# Minibinder design against a probable molybdenum cofactor guanylyltransferase from Chloroflexota

Target: MIQSTSTVSAIVLAGGQSRRMGRDKALIDFQGNPVIVHVIAALRELTEDVLVVSNRADLYSPFGARVVPDYHPPCGPLGGLAVGLQTMLHELAIVVACDMPFLNVTLLRGLIERIAQYDAVVPQTGDGFEPLHAVYRRNCHDPIVQRLEHGERRVISFFADVRLRVVPESEWRVLDPTGRSLVNLNTPDDLNLLRSPAENG

Starting binder: NDDDEDEDESELYILVIKWAIRQYLRAIRRGGAGSPEARRYARYIAELARKLLATLRRRIRRGSREAARQYRIYRRVYRAIRRYLRQ

Structure prediction before any mutation:
């Protein structure tokens, strides 16, 4: 099987209308385009089935991905993940946050290839898991919904319910030595601090 | 509060409108004024501008001078893009 990545979907979590979290990080201009444009472009190298989970189709429809409504009211990224897994066309999903401008296609492909018999493939960092830069099988949907019904909101809350493969930092850094792909944007100034001289020059 | 929400909302619409205008102008350069791509972006700009103007009117009623300045700019954008779409 030489095109394993052609059988995946990609889910971008842009759900919720949270003023508290700097809700516009996906729309901040980076190198002449909103961050979300960079995210979608990277995912398009892996699949044509790219979903953006958001109740703001008015804001996100122009960027060339299918906008899928979140729960109403939103219940956080765990809810967005459930919606995406239910709606995607394929059985596996690359799942990323909407504010990750440095996605590395080699790393994402590496995570997909590690699915084997597992239900989820999640990178580990020194601060824990990276659940919003990971691969999930569609069958994670039902465990997620059960956790949501019991009031859980953290994305990792269902990990004990599924066959989880954790990819340690030493392993995934072979594919992305800098780790830049896992960086989220916190403020507009973060974009400037994260640029390398070679990238800018 | 409602003032902060409307301010945040208008900023989001403006960010997307500015990007969409750039795509529209690129599409015009590539395929001319009749380009289906240009018309697609024009429709997004019109819808976003209509929503932005409604939001700005609320901010103007609450006394925002910034919203008044933005309203004048984006009203012109809206009218121009509507003219384009009628062609």
């Amino acid at each position: 099987m030489i095109q394993s990545t052609s059988t995946v979907s990609a889910i971008v979590l842009a759900g919720g209308q949270s003023r508290r979290m700097g809700r516009d990080k996906a729309l901040i201009d980076f190198q002449g385009n909103p961050v979300i444009v960079h995210v979608i472009a990277a995912l398009r190298e892996l699949t044509e089935d790219v979903l953006v989970v958001s109740n703001r189709a008015d804001l996100y429809s122009p960027f060339g991905a299918r906008v899928v409504p979140d729960y109403h009211p939103p219940c956080g990224p765990l809810g967005g993940l459930a919606v995406g897994l239910q709606t995607m066309l394929h059985e596996l999903a690359i799942v990323v946050a909407c504010d990750m401008p440095f996605l590395n296609v080699t790393l994402l492909r590496g995570l997909i290839e590690r699915i084997a018999q597992y239900d989820a493939v999640v990178p580990q960092t020194g601060d824990g898991f990276e659940p919003l830069h990971a691969v999930y099988r569609r069958n994670c949907h039902d465990p997620i919904v059960q956790r949501l019904e019991h009031g859980e909101r953290r994305v990792i809350s269902f990990f004990a319910d599924v066959r989880l493969r954790v990819v340690p930092e030493s392993e995934w850094r072979v594919l992305d030595p800098t780790g830049r792909s896992l960086v989220n944007l916190n403020t507009p100034d973060d974009l400037n601090l994260l640029r390398s001289p070679a990238e800018n020059g | 509060n409602d003032d902060d929400e409307d301010e945040d909302e208008s900023e989001l619409y403006i960010l997307v409108i500015k990007w969409a205008i750039r795509q529209y102008l690129r599409a015009i350069r590539r395929g001319g004024a009749g380009s289906p791509e240009a018309r697609r972006y024009a429709r997004y700009i019109a819808e976003l501008a209509r929503k932005l103007l409604a939001t700005l009117r609320r901010r103007i009623r609450r006394g925002s001078r910034e919203a008044a300045r933005q309203y004048r700019i984006y009203r012109r954008v809206y009218r121009a893009i509507r003219r384009y779409l009628r062609q």

All structures and binding effects here come from computational prediction, not from measurement.

## E9→D + L12→G

The predicted effect of E9→D + L12→G on binding is strongly detrimental. In the starting binder, the first parent, E9 on helix 1 forms salt bridges with target R19 and R56, and L12 rests against target L59. The pose now shifts: D9 pairs with target R20, G12 only grazes target M21, and binder Y13 loses target R56, D58 and L59. Shortening both side chains probably removes support for the original placement.

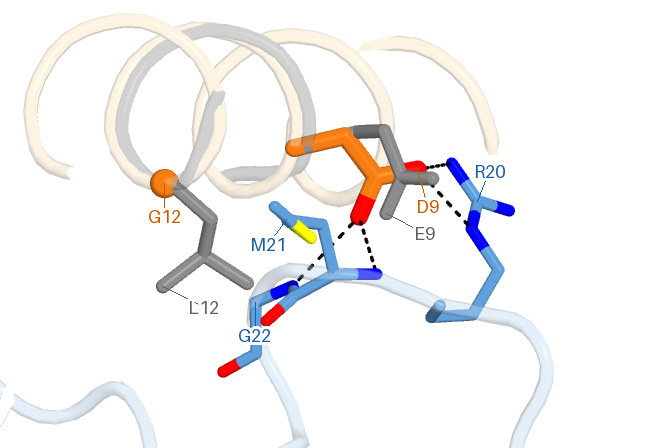
E9→D + L12→G near target R20, M21 and G22, with the old binder laid onto the new pose (old side chains gray, new ones orange, target residues blue). Dashes in these pictures mark polar contacts in a single prediction; the description keeps to bonds found in a majority of the models.

## D8→N + W19→Y

Predicted binding verdict for D8→N + W19→Y: improved. On helix 1, N8 gives up the aspartate's salt bridges to target R19 and R23. Y19 keeps the tryptophan's contacts with target P34, V37 and F63 but drops N33 and P62, which binder R22 and V16 respectively pick up. The smaller ring may let its neighbors settle closer, though neither change is tested alone. This candidate becomes the parent.

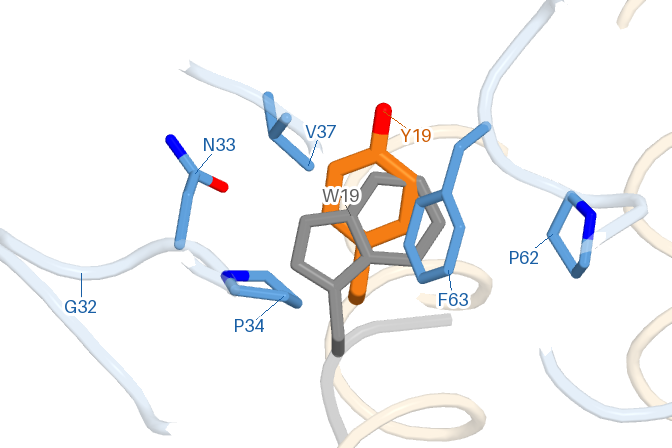
W19→Y beside target G32, N33, P34, V37, P62 and F63.

## N1→W + Y13→Q + Y41→W

One would expect N1→W + Y13→Q + Y41→W to bind far more weakly than the parent. Binder Y13 hydrogen-bonds to target R56 and D58 and leans on L59, whereas Q13 merely brushes L59. Binder V16 also loses target P62 and F63. These losses plausibly outweigh the closer contact of W41, on helix 2, with target P62. Binder position 1, in a loop, stays off the interface.

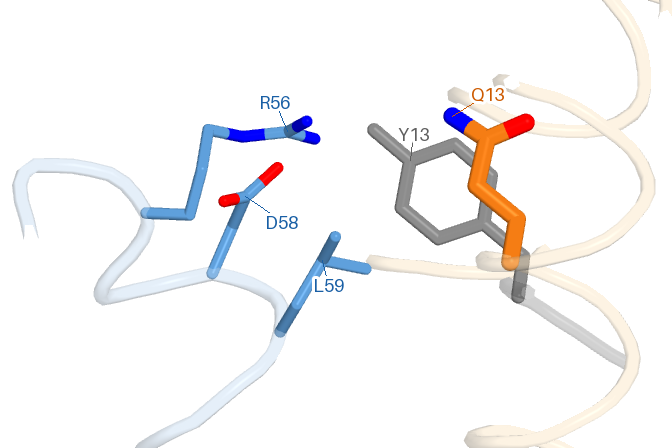
Y13→Q beside target R56, D58 and L59.

## E9→D + G31→L + I81→M

E9→D + G31→L + I81→M has a strongly unfavorable predicted effect, and the binder cannot be placed reliably. The shorter aspartate may miss the salt bridge that E9 makes with target R56. Binder G31 and I81, on helices 1 and 3, have no lasting target contact in the parent, so any harm there is probably indirect.

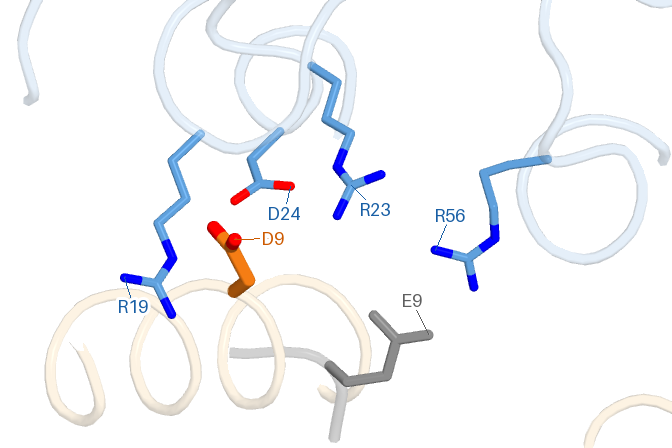
E9→D laid onto the parent's pose, near target R19, R23, D24 and R56.

## Y41→M + Y44→R

The modelled verdict on Y41→M + Y44→R, both in helix 2, is much worsened binding. Like the tyrosine, R44 hydrogen-bonds to the backbone of target S61 and lies against S61 and P62. M41 firms up a marginal contact with target P62. The contacts do not explain the drop.

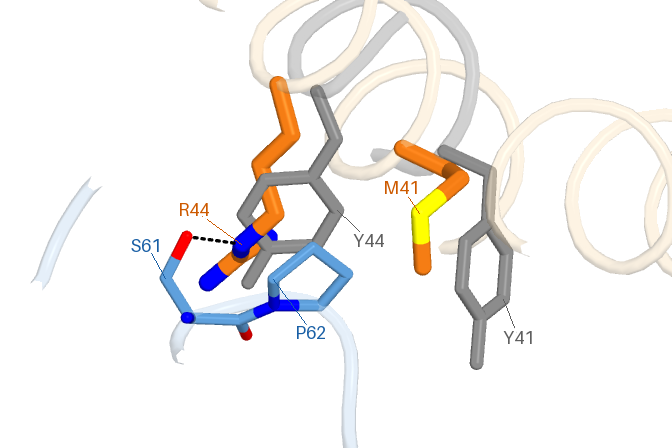
Y41→M + Y44→R beside target S61 and P62.

## E5→A + Y44→W

The E5→A + Y44→W candidate is expected to hold the target far less tightly, and its placement is uncertain. The parent's E5 only skims target R19, making position 44 the likelier cause. Tryptophan lacks the tyrosine hydroxyl and may fit poorly against target S61 and P62.

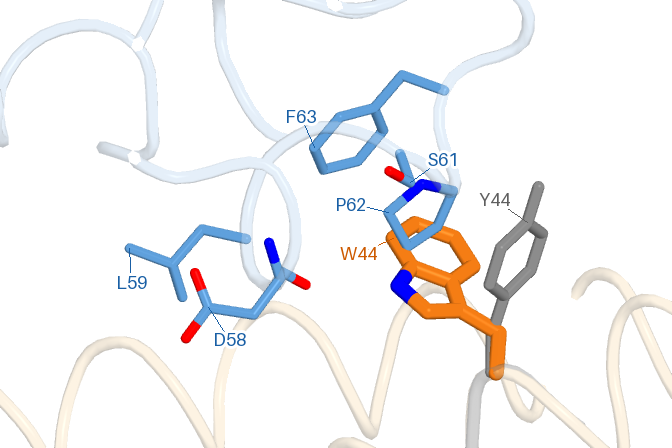
Y44→W laid onto the parent's pose, near target D58, L59, S61, P62 and F63.

## E5→R + V16→F

The computed effect of E5→R + V16→F is severely detrimental. V16, on helix 1, nestles against target L27, P62 and F63. F16 trades P62 for target P34, L59 and Y60, but binder L12 loses target D24 and binder Y13 loses its hydrogen bonds. The large ring may wedge its neighbors away. Binder R5 finds no stable partner.

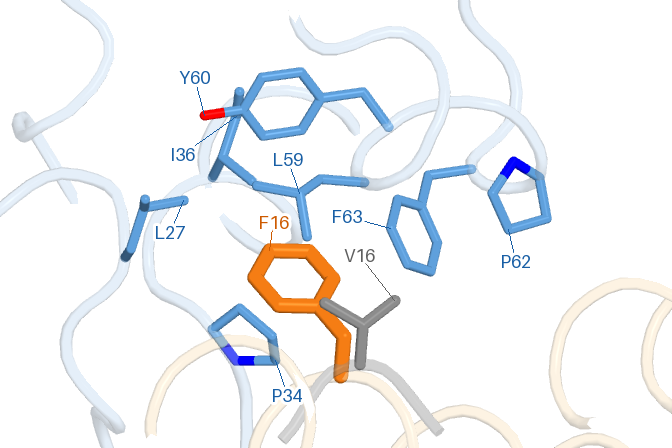
V16→F among target L27, P34, L59, Y60, P62 and F63.

## E9→I + L15→M + Y44→G

For E9→I + L15→M + Y44→G, the predicted verdict is far poorer binding. I9 touches target M21 but cannot form a salt bridge with R56. M15 exchanges leucine's packing against target L27 and P34 for glancing contact with L27 and D29, and G44 leaves target S61 and P62. With both helices weakened, no single change can be blamed.

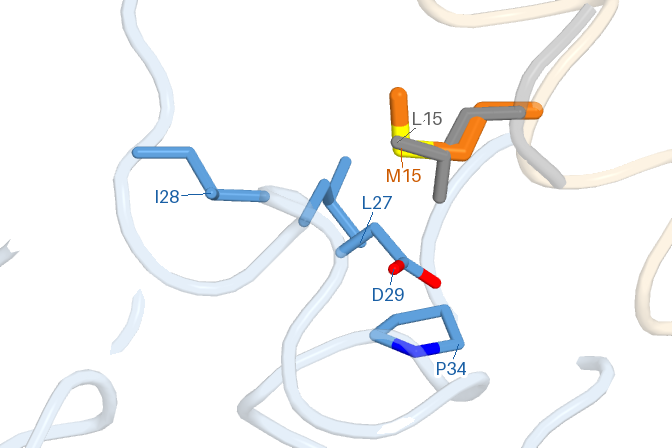
L15→M beside target L27, I28, D29 and P34.

## Y13→L + Y44→E

One would expect much weaker binding from Y13→L + Y44→E, which yields no dependable binding position. Leucine cannot reproduce Y13's hydrogen bonds to target R56 and D58, and glutamate offers no ring to lay against target P62. Losing both tyrosines may loosen both helices at once.

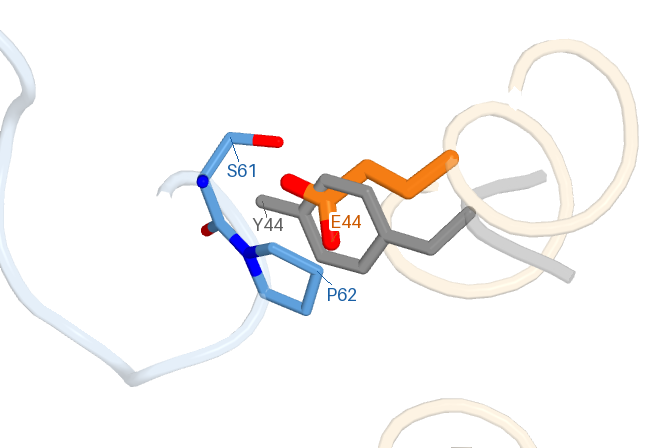
Y44→E with target S61 and P62.

## Y19→W + Y44→F

The effect of Y19→W + Y44→F is predicted to be highly unfavorable. W19 regains target N33 and P62, while binder L15 loses target L27 and P34 and binder Y13 loses D58. F44 still touches target P62 but no longer bonds to the S61 backbone. That suggests the hydroxyl matters, although the tryptophan may share the blame.

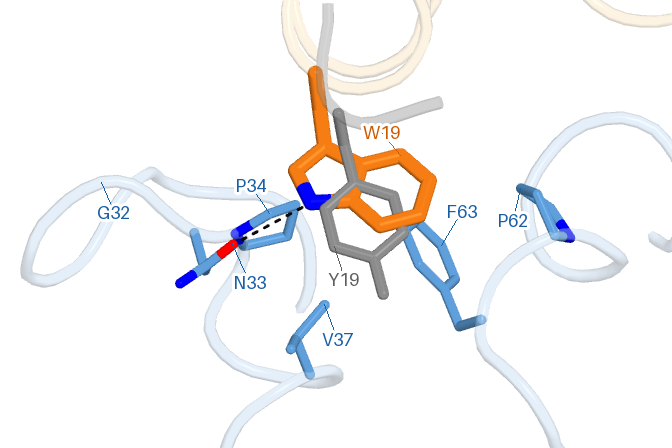
Y19→W beside target G32, N33, P34, V37, P62 and F63.

## V16→H + R22→H + L48→Y

Computed verdict for V16→H + R22→H + L48→Y: greatly worsened, with no trustworthy model of the complex. H16 puts a polar ring where valine meets nonpolar target L27, P62 and F63. H22 is probably too short for arginine's hydrogen bonds to target G32 and N33. Y48 adds bulk to helix 2 where leucine just reaches target D58 and P62. Any of these could contribute.

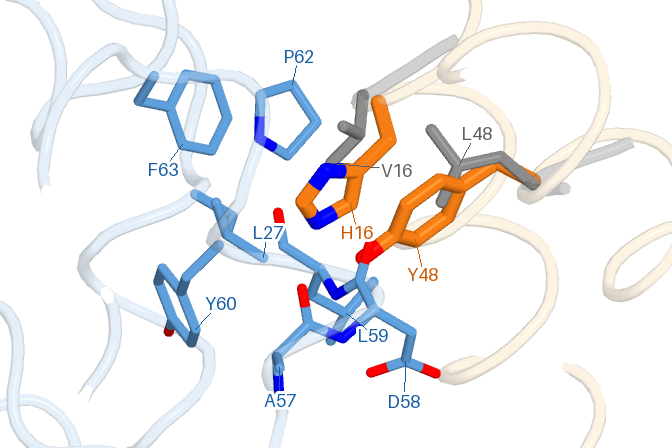
V16→H + L48→Y laid onto the parent's pose, near target L27, D58, L59, P62 and F63.

## L12→N + L15→A + L56→D

Compared with the parent, L12→N + L15→A + L56→D is expected to bind more tightly. N12 retains leucine's contacts with target L27 and L59 and adds a hydrogen bond to the D24 backbone. A15 largely withdraws from target L27 and P34, and binder position 56, on helix 2, remains off the interface. Binder E11 gains packing against target R23, while binder Y13 loses its bond to D58. The new backbone bond may help, but the changes are not separated. This candidate is the new parent.

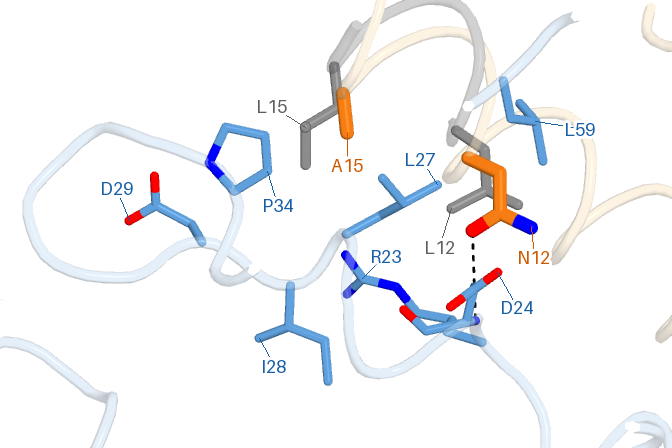
L12→N + L15→A near target R23, D24, L27, P34 and L59.

## E11→K + K51→M

The modelled effect of E11→K + K51→M is detrimental. E11, on helix 1, forms a salt bridge with target R23, whereas the like-charged K11 makes no lasting contact. On helix 2, M51 touches target D58 but lacks lysine's salt bridge to it. Losing both charge pairs is the likely cost.

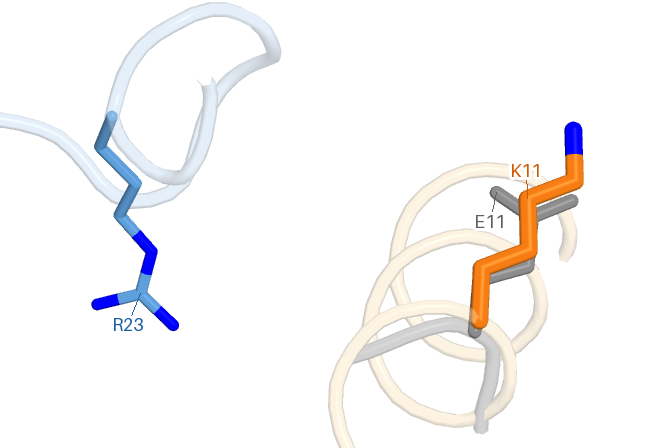
E11→K beside target R23.

## E9→R + E11→W

The predicted verdict on E9→R + E11→W is roughly steady binding. The salt bridges to target R56 and R23 both disappear, and R9 finds no replacement. W11, however, spreads over target R23, L27 and I28, and binder N8 gains a hydrogen bond to R23, which may compensate. The parent is kept.

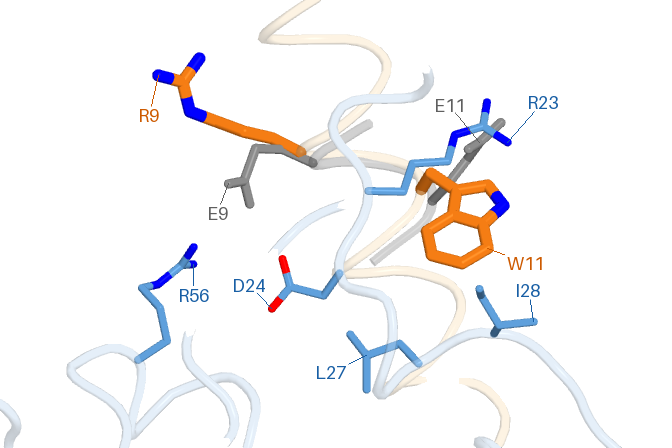
E9→R + E11→W near target R23, D24, L27, I28 and R56.

## E5→K + N12→K

One would expect E5→K + N12→K to bind about as tightly as the parent, which stays in place. K12 loses the backbone bond to target D24 and brings positive charge near R56, yet still lies against D24, L27 and L59. Its long carbon chain may make up the difference. Binder K5 loses only a faint contact with target R19.

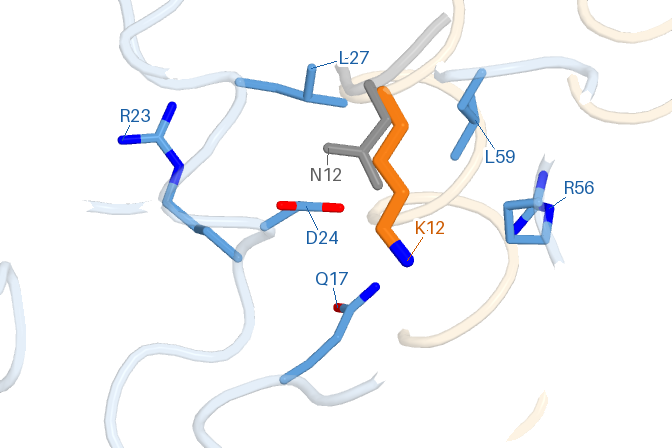
N12→K among target R23, D24, L27, R56 and L59.

## E11→L + Y19→H + R22→N

E11→L + Y19→H + R22→N has an unfavorable predicted effect. L11 still touches target R23 but forms no salt bridge. H19 bonds to the backbone of target P62 and keeps F63 while leaving P34 and V37, and N22 loses target G32 and N33. The smaller side chains apparently release this end of helix 1.

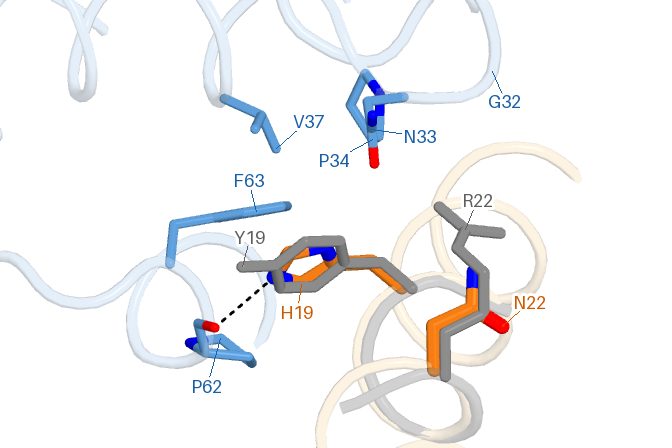
Y19→H + R22→N near target G32, N33, P34, V37, P62 and F63.

## N8→A + N12→E + Y19→W

Modelled verdict for N8→A + N12→E + Y19→W: worsened. A8 loses asparagine's contacts with target G22 and R23. E12 gains salt bridges to target R19 and R56, but sits near the like charge of D24 and loses the backbone bond there, while binder E9 switches from target R56 to R19. W19 takes target N33 as binder R22 loses it. The new polar contacts seem partly to replace existing ones.

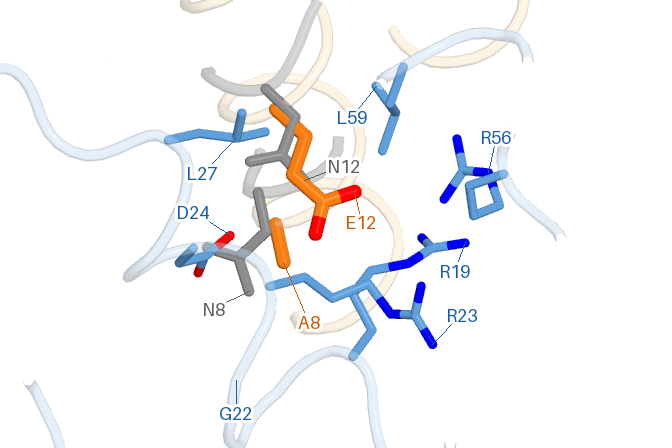
N8→A + N12→E near target R19, G22, R23, D24, L27, R56 and L59.

## The resulting design

The best design carries D8→N + L12→N + L15→A + W19→Y + L56→D. It is predicted to bind far better than the starting binder, with a confidently modelled interface.

Final binder: NDDDEDENESENYIAVIKYAIRQYLRAIRRGGAGSPEARRYARYIAELARKLLATDRRRIRRGSREAARQYRIYRRVYRAIRRYLRQ

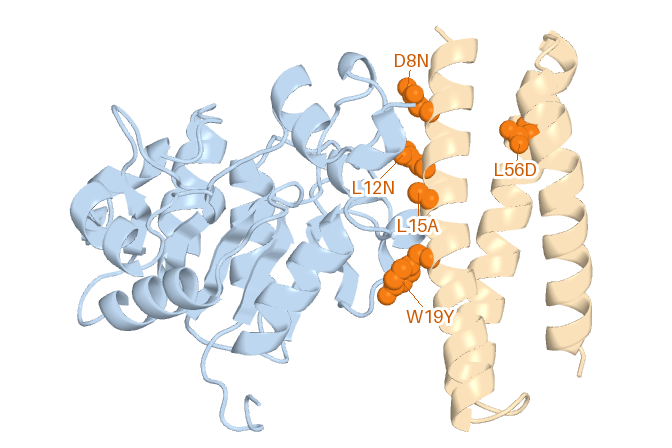
The whole final complex, with the target pale blue, the binder pale orange and side chains that differ from the start as orange spheres.

## What this target wants

Every candidate combines changes, so these preferences are inferences. The predictions favor a compact nonpolar side chain at binder position 16, where valine meets target L27, L59, P62 and F63. They favor tyrosine at binder position 13 against target L59, at 19 against P34, V37 and F63, and at 44 against S61 and P62. Every candidate that replaces Y44 fares far worse in the models.

Around this core, the predictions favor hydrogen bonds to the target backbone, from binder N12 to target D24 and from binder R22 to target G32. Binder N8 lies against target G22 and R23. Binder E9, E11 and K51 complement the charges of target R56, R23 and D58 respectively. There is some latitude, since the candidates with binder K12, or with R9 and W11 together, hold steady.

The predictions argue against rings at binder position 16, glycine at 12, aspartate at 9, a return to tryptophan at 19, and shorter side chains at 22. Added contacts do not reliably improve predicted binding when neighboring residues lose theirs.